The starting design is a helical minibinder of 67 residues, set against strands and loops of its target, a DUF6908 domain-containing protein from Bacteroidota. All structures and binding effects here are computed, not measured.

Target sequence: MKALNQFSTKIFCELLDRMQGKQHLKIINEPFMPLTIERIGNIYWENGQLVSLCHYYQQNGDLMQDPEMCFVFVDQREKDKTAYEKVMIVPYLYQQANLGIYQESMLFKNDVVVHCDTDLQAEQTNFANQWLQNIVEQGFLKNGQIQPS

Starting binder: MSILDELEGYPEEVRRVVERLFDAAERADEDPEARREIREAAEELREMQGKYELPGPIVLAVAAVKR

Predicted starting complex, target first:
Amino acid sequence: MKALNQFSTKIFCELLDRMQGKQHLKIINEPFMPLTIERIGNIYWENGQLVSLCHYYQQNGDLMQDPEMCFVFVDQREKDKTAYEKVMIVPYLYQQANLGIYQESMLFKNDVVVHCDTDLQAEQTNFANQWLQNIVEQGFLKNGQIQPS
Amino acid sequence: MSILDELEGYPEEVRRVVERLFDAAERADEDPEARREIREAAEELREMQGKYELPGPIVLAVAAVKR
Repeated sequence: MKALNQFSTKIFCELLDRMQGKQHLKIINEPFMPLTIERIGNIYWENGQLVSLCHYYQQNGDLMQDPEMCFVFVDQREKDKTAYEKVMIVPYLYQQANLGIYQESMLFKNDVVVHCDTDLQAEQTNFANQWLQNIVEQGFLKNGQIQPS
Repeated sequence: MSILDELEGYPEEVRRVVERLFDAAERADEDPEARREIREAAEELREMQGKYELPGPIVLAVAAVKR
């Protein structure tokens, strides 16, 4: 299994920090599609969670994922919040509604990952690394407007 | 491909704890004690991190265990 690189991990953590403990955050940054971050599940670790990152567009009033990725997030930082090497973020799902794409790279049984499609999972990590770089370059962290949910 | 295949080359004691975790996960639908065994195996993996500087696959196996 391949985790996000250190740059991506830092950016992901900054997005999560902006949630301020809420379950959902939407960032508006015209002309780009809105970006959402959502806590979607619990894991064993107190500082861990399942997280969705999603760009949406609208089609006939429906919100359509383009794309959505889901991640396992584990934060083992203690006092030093800059110790990003102690944060592990691993994508396990990719979907894109307009193309009918839905790809799970991990199988969960009783909240344990028992199977991984290693090649697909690594591809999801490579995509997520590029996606998070694009999010920064498009100004989502610098210019983005947080929309109240 | 099993997550155990990702652990090839890791210390045998690490692999054994992950195997216990998987065995317990398989039984948890029918055996209430299996969930305790999952938590115990996950805690053992967490404690091994300092000894082995364990990479993402081990952290992920532990991270997916729900309280």

The binder's Ile3, Leu21, Phe22 and Ile38 gather around a target strand carrying Val112, Val113 and Val114. Nearby, binder Asp29 hydrogen-bonds to target Asn110, and binder Arg35 forms a salt bridge with target Asp111. The target's aromatic pair, Tyr44 and Trp45, meets the binder's third and fourth helices and its tail, where binder Val65 makes backbone hydrogen bonds.

Each trial mutates the reference, meaning the best binder so far, and is judged against it.

## Trial 1

Could Ile38Phe/Val65Leu weaken the interaction with the target? Yes, it is predicted to. In the reference, binder Ile38 rests on target Val112, while binder Val65 bonds to the backbone of target Tyr44 and Asp111. The larger side chains may fit poorly, but the variant cannot be placed reliably, so the cause stays open.

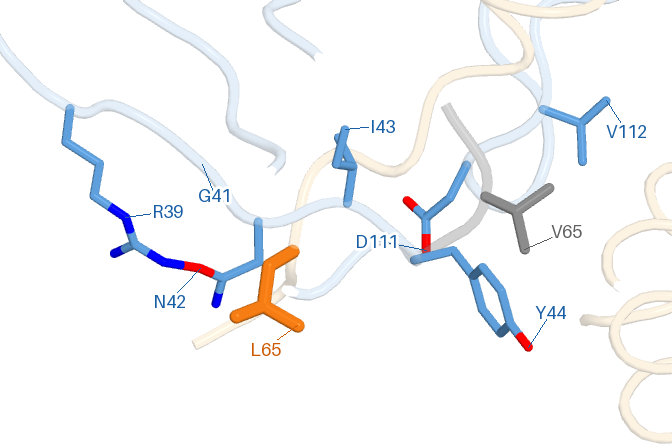
Val65Leu overlaid on the reference pose near target Tyr44 and Asp111, with the old side chain gray, the new one orange and target residues blue. Each close-up shows one of several predicted models, with close polar atoms joined by dashes; only those that persist from model to model count as bonds in the text.

## Trial 2

Does predicted binding get worse or better with Lys66Arg? Better, and this variant becomes the reference. The tail lysine lies against target Asp111, whereas arginine only brushes target Asn42, Tyr44 and Asp111. Binder Val59 gains contact with target Trp45, and binder Leu60 loses target Val72. Arginine keeps the charge and offers more hydrogen-bond donors, though these light contacts hardly explain the gain.

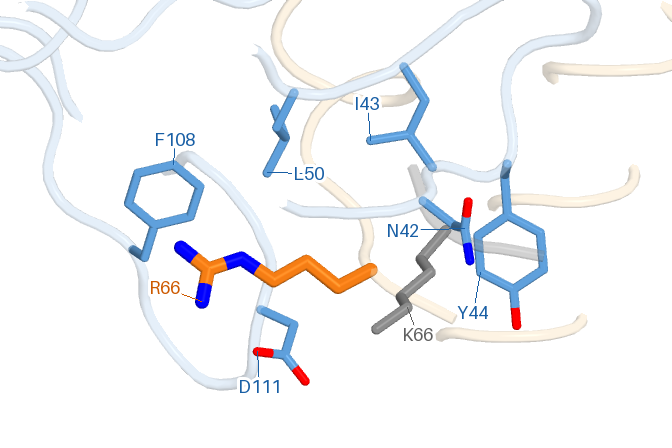
Lys66Arg beside target Asn42, Tyr44 and Asp111.

## Trial 3

What verdict does Ala25Lys/Arg46Tyr earn? Strongly unfavourable; modelled binding falls sharply. Binder Ala25, in the second helix, touches target Val112 and hydrogen-bonds through its backbone to target Asn110, while binder Arg46 leans on target Tyr44. Lysine may crowd a site suited to alanine, but no dependable pose emerges, and either mutation could be responsible.

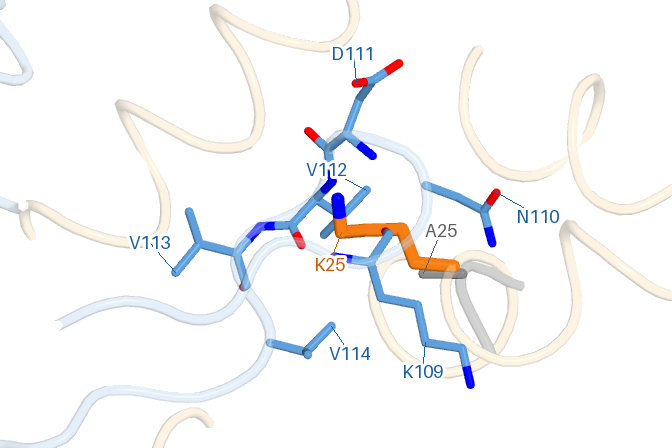
Ala25Lys overlaid on the reference pose near target Asn110 and Val112.

## Trial 4

Is Ala63Tyr/Arg66Gln predicted to strengthen or weaken binding? To weaken it. Binder Ala63, in the fourth helix, grazes target Ile43 and Trp45, and binder Arg66 has its light tail contacts. Neither replacement keeps a steady contact, so tyrosine's extra surface appears to go unused.

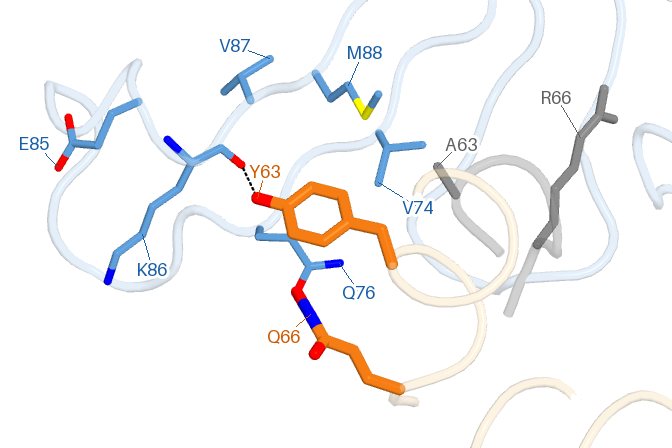
Ala63Tyr/Arg66Gln, with the old binder overlaid on the new pose, near target Val74, Gln76 and Met88.

## Trial 5

Up, down or flat: where does Arg66Tyr send predicted binding? Down. Tyrosine settles against target Asn42, which arginine only brushes, and binder Glu43 gains a hydrogen bond to target Tyr44. Losing the positive charge near target Asp111 may outweigh both additions.

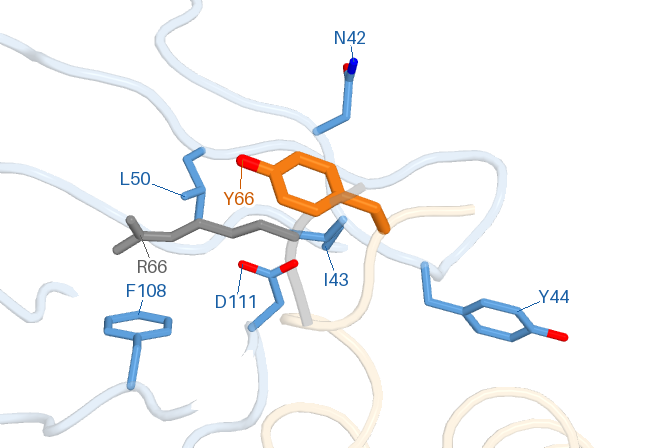
Arg66Tyr beside target Asn42, Tyr44 and Asp111.

## Trial 6

Could Leu21Tyr/Arg66Tyr loosen the interaction? Yes, weaker binding is expected. Binder Leu21, in the second helix, makes a nonpolar contact with target Val112, and tyrosine brings bulk and a hydroxyl there. The variant's placement is uncertain, and since Arg66Tyr already does worse alone, the role of Leu21Tyr is unclear.

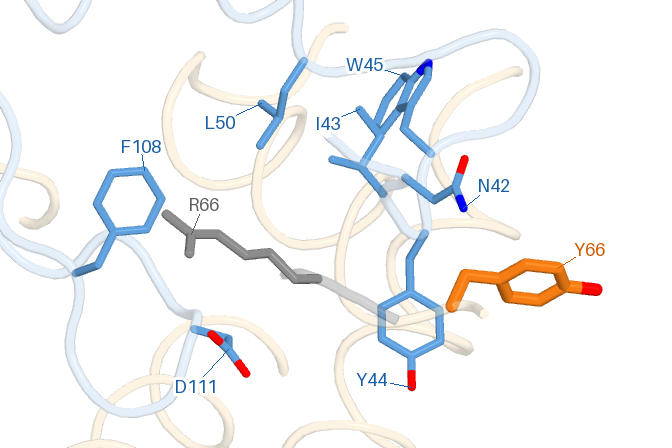
Arg66Tyr overlaid on the reference pose near target Asn42, Tyr44 and Asp111.

## Trial 7

Does binding get worse or better with Leu21Phe/Pro55Asp? Far worse, by prediction. The binder leucine facing target Val112 becomes a bulky ring, and a rigid loop proline skimming target Met88 becomes a charged residue. Either could disturb nonpolar packing, but there is no trustworthy pose to check.

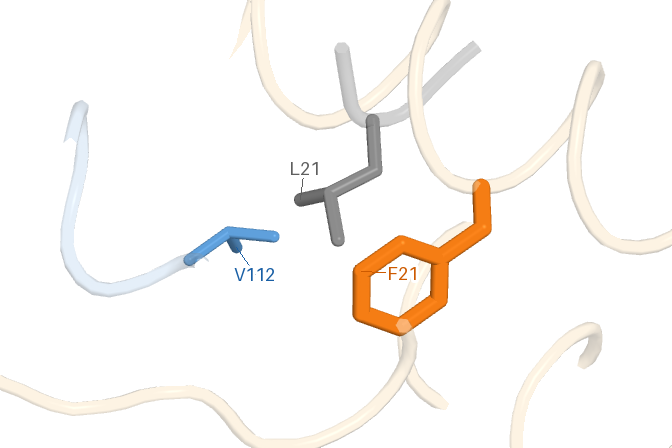
Leu21Phe beside target Val112.

## Trial 8

What is the verdict on Phe22Leu/Ile58Leu? Favourable; computed binding rises, and both mutations carry forward. In the second helix, phenylalanine touches target Val112 and Val114, while leucine keeps only the latter. Binder position 58 stays against target Trp45, and binder Leu60 regains target Val72. The nonpolar surfaces may fit together better, though neither mutation can be credited alone.

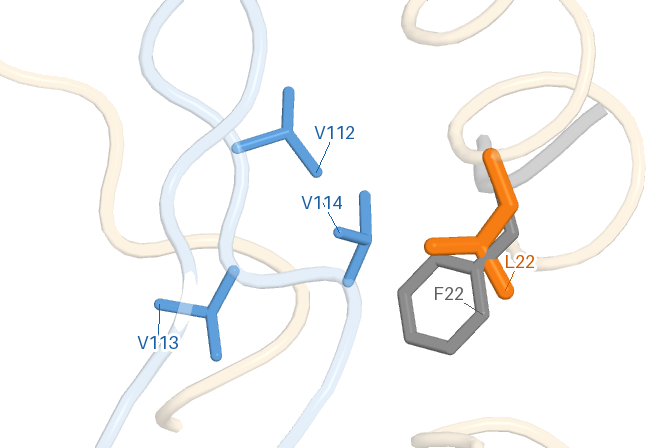
Phe22Leu beside target Val112, Val113 and Val114.

## Trial 9

Is Arg39Leu/Ala64Leu predicted to strengthen or weaken binding? Neither; it stays about the same, and the reference stands. At binder position 39, leucine lies on target Tyr44 as arginine does, suggesting that this contact needs no charge. At binder position 64, alanine's contact with that tyrosine gives way to glancing contacts with target Asp111 and Val112.

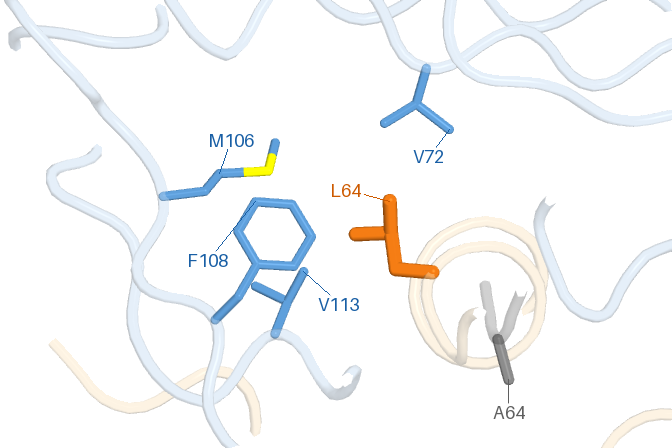
Ala64Leu, with the old binder overlaid on the new pose, near target Val72, Phe108 and Val113.

## Trial 10

Does Leu45Lys leave modelled binding up, down or flat? Down. The leucine, in the third helix, just reaches target Trp45, whereas lysine forms a salt bridge with target Glu46. The binder shifts: its Ile38 and Arg39 gain target Trp45, but its Gln49 loses that ring, and its Ala42 and Arg46 leave target Tyr44. The new charge pair apparently cannot pay for the rearrangement.

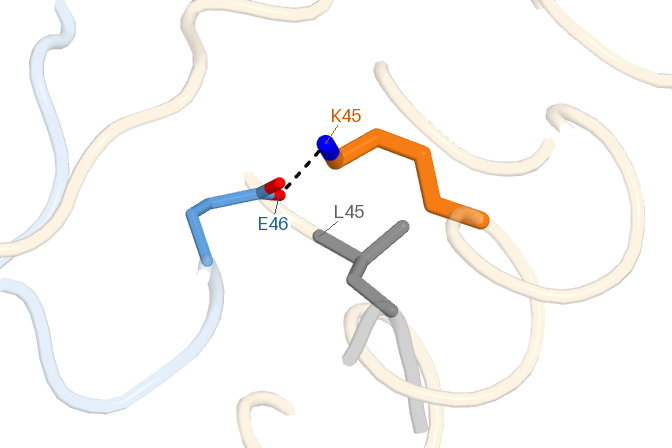
Leu45Lys beside target Glu46.

## Trial 11

Could Tyr52Glu/Gly56Asp weaken the interaction? Unlikely; it is predicted to strengthen it, and becomes the reference. Both positions lie in a binder loop. Glutamate grazes target Gln76 where tyrosine has no steady contact, and aspartate loses glycine's faint touch on target Met88.

The pose also shifts. Binder Glu6, Arg46 and Leu54 gain target Thr118, Trp45 and Val87 respectively, while some contacts with target Tyr44, Val74 and Met1 go. The benefit may come from this reseating more than from direct contacts by the acids.

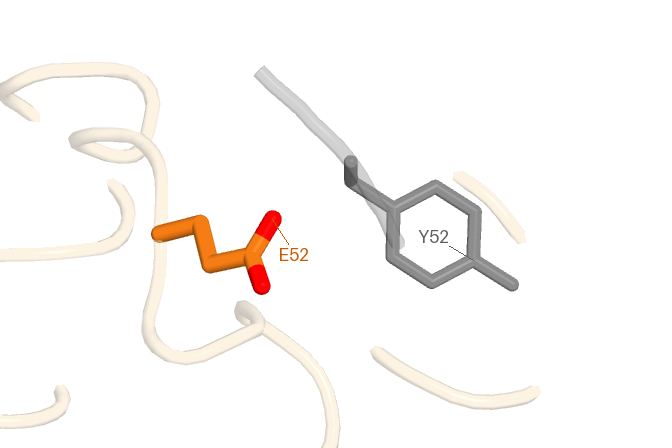
Tyr52Glu, with the old binder overlaid on the new pose and no target residue close enough to draw.

## Trial 12

Is predicted binding worse or better with Arg66Gln? Worse. In the shifted reference, binder Arg66 lies against target Leu50 and Phe108 and makes both a salt bridge and a backbone hydrogen bond with target Asp111. The shorter, neutral glutamine keeps the backbone bond but loses the salt bridge and the phenylalanine contact, which probably explains the drop.

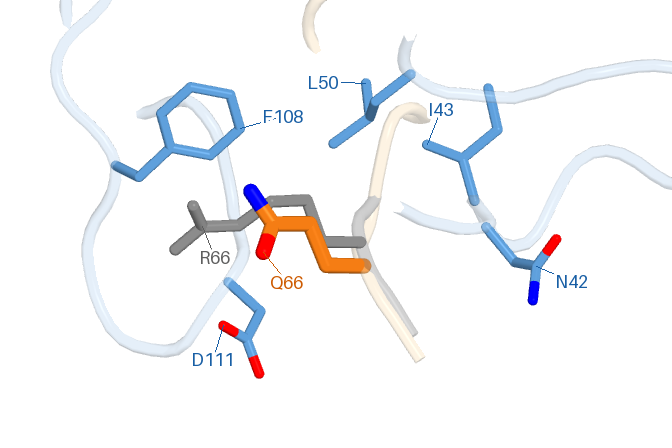
Arg66Gln beside target Leu50, Phe108 and Asp111.

## Trial 13

How should Ile3Leu/Ala64Asp be judged? Very unfavourably; computed binding drops steeply. Binder Ile3, in the first helix, touches target Val114 and Cys116 and bonds to the former's backbone, while leucine makes only glancing contacts. Binder Ala64 sits against target Ile43 and Val72. Aspartate there gains a backbone bond to target Asn42 but brings negative charge near target Asp111. Lost packing and repulsion may both contribute.

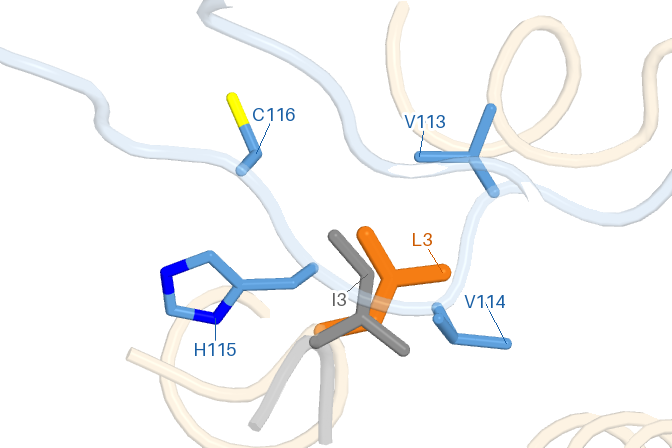
Ile3Leu beside target Val113, Val114 and Cys116.

## Trial 14

Is Glu53Ser/Val65Leu expected to strengthen or weaken binding? To weaken it. Serine gives up only a faint loop contact with target Gln76. Leucine loses valine's backbone bond to target Tyr44 and its packing there and on target Val112, and binder Arg66 loses its salt bridge. The disturbed tail seems the likelier cause, though it is not tested separately.

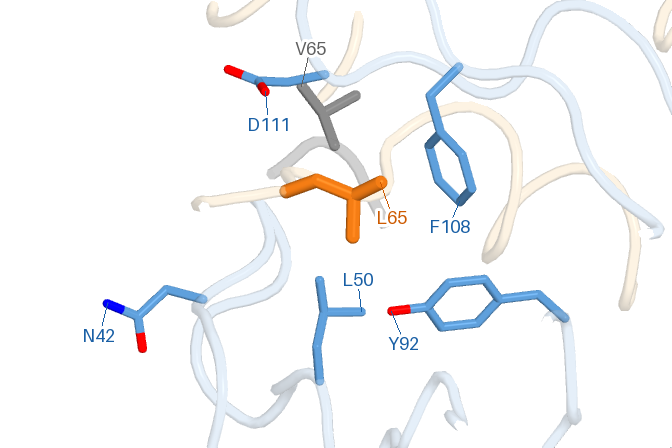
Val65Leu, with the old binder overlaid on the new pose, near target Asn42 and Asp111.

## Trial 15

Up, down or flat: what does Arg66Lys do to predicted binding? It goes down. Lysine rests on target Tyr44, giving up arginine's contacts with target Leu50, Phe108 and Asp111. Positive charge alone seems insufficient; arginine's reach and flat guanidinium group probably matter too.

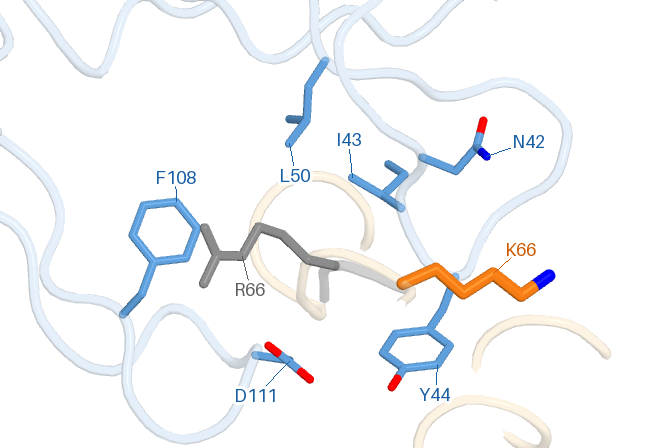
Arg66Lys beside target Tyr44, Phe108 and Asp111.

## Trial 16

Might Arg39Gln/Val65Ile weaken the interaction? Yes, that is the prediction. Glutamine preserves arginine's contact with target Tyr44. Isoleucine, however, lies against target Asp111 and loses valine's hold on target Tyr44 and Val112. Binder Ile3 also loses its backbone bond to target Val114. Even one extra carbon may unsettle the tail, although the glutamine could contribute.

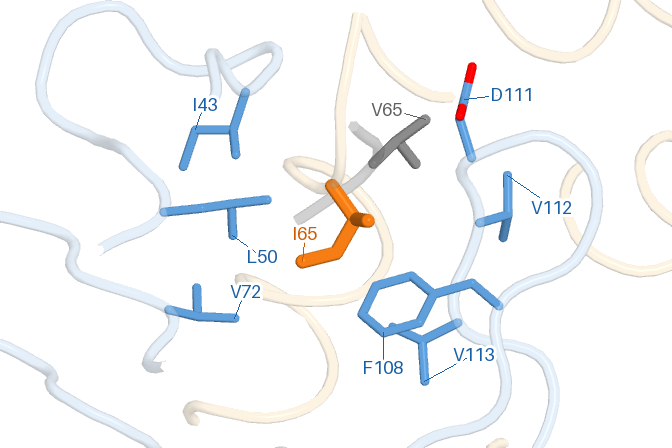
Val65Ile near target Ile43, Asp111 and Val112.

## Trial 17

Does Val18Ala/Glu30Ser make modelled binding worse or better? Better, and both mutations join the reference. Neither position, in the second helix and the following loop, steadily touches the target before or after. Binder Glu6 gains contact with target Cys116, but the contacts otherwise leave the improvement unexplained.

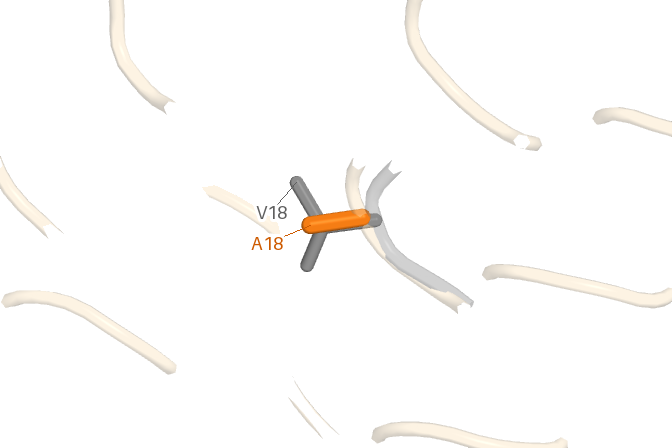
Val18Ala, with no target residue close enough to draw.

## Trial 18

What verdict fits Gln49Tyr/Lys51Gly? Favourable; predicted binding rises, and this becomes the reference. Binder position 49, in the third helix, stays against target Trp45, and loop position 51 still skims target Gln76. Tyrosine may offer the tryptophan a broader surface, and glycine may ease the turn, but their effects cannot be separated.

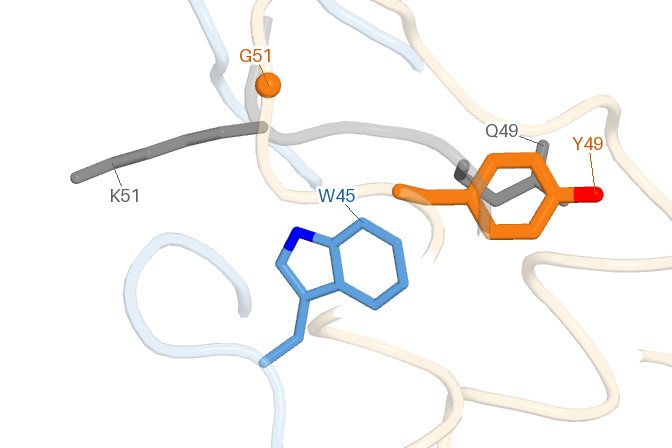
Gln49Tyr/Lys51Gly with target Trp45.

## Trial 19

Is Ala28Ile/Arg66Lys predicted to strengthen or weaken binding? To weaken it greatly. Binder Ala28, in the second helix, sits against target Asn110, where branched isoleucine may be too bulky. Lysine replaces the arginine paired with target Asp111, a change already unfavourable alone. No reliable pose shows how the two combine.

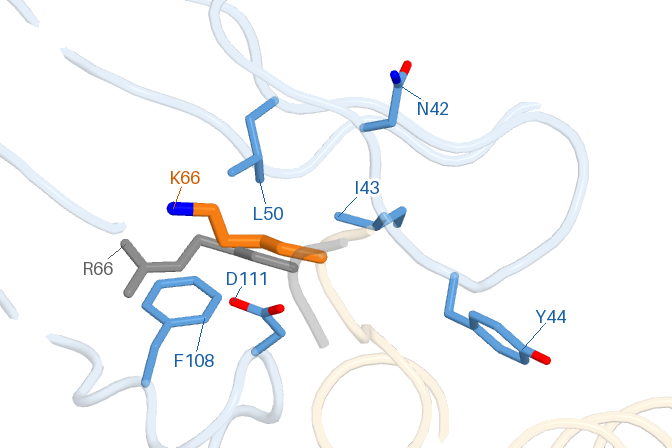
Arg66Lys near target Leu50, Phe108 and Asp111.

## What the predictions favour

The best design comes from trial 18 and is predicted to bind far better than the start, with a confidently modelled interface. It carries Val18Ala/Phe22Leu/Glu30Ser/Gln49Tyr/Lys51Gly/Tyr52Glu/Gly56Asp/Ile58Leu/Lys66Arg.

Final binder: MSILDELEGYPEEVRRVAERLLDAAERADSDPEARREIREAAEELREMYGGEELPDPLVLAVAAVRR

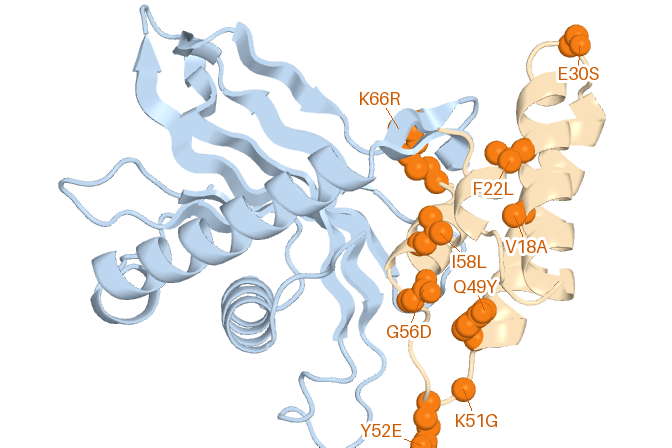
The final complex, with the target pale blue, the binder pale orange and side chains that differ from the start as orange spheres.

The predictions favour aliphatic side chains over the target strand from Val112 to Val114, supplied by binder Ile3, Leu21, Leu22, Ala25 and Ile38. Polar partners sit alongside, with binder Asp29 on target Asn110 and binder Arg35 on target Asp111. Target Tyr44 and Trp45 take broad packing surfaces, including binder Arg39, Arg46 and Tyr49, while binder Leu54, Pro57 and Leu60 give nonpolar cover around target Met88.

The clearest preference is for arginine at binder position 66, which combines packing with a salt bridge to target Asp111 and outperforms lysine, glutamine and tyrosine in single mutations. Beside it, valine appears best suited to keeping the backbone bond to target Tyr44.

Paired mutations suggest, less firmly, avoiding larger side chains at binder positions 21, 25, 28, 38, 63 and 65, and an acid at position 64. A new salt bridge or hydrogen bond does not ensure better predicted binding, so each must be weighed against the contacts it displaces.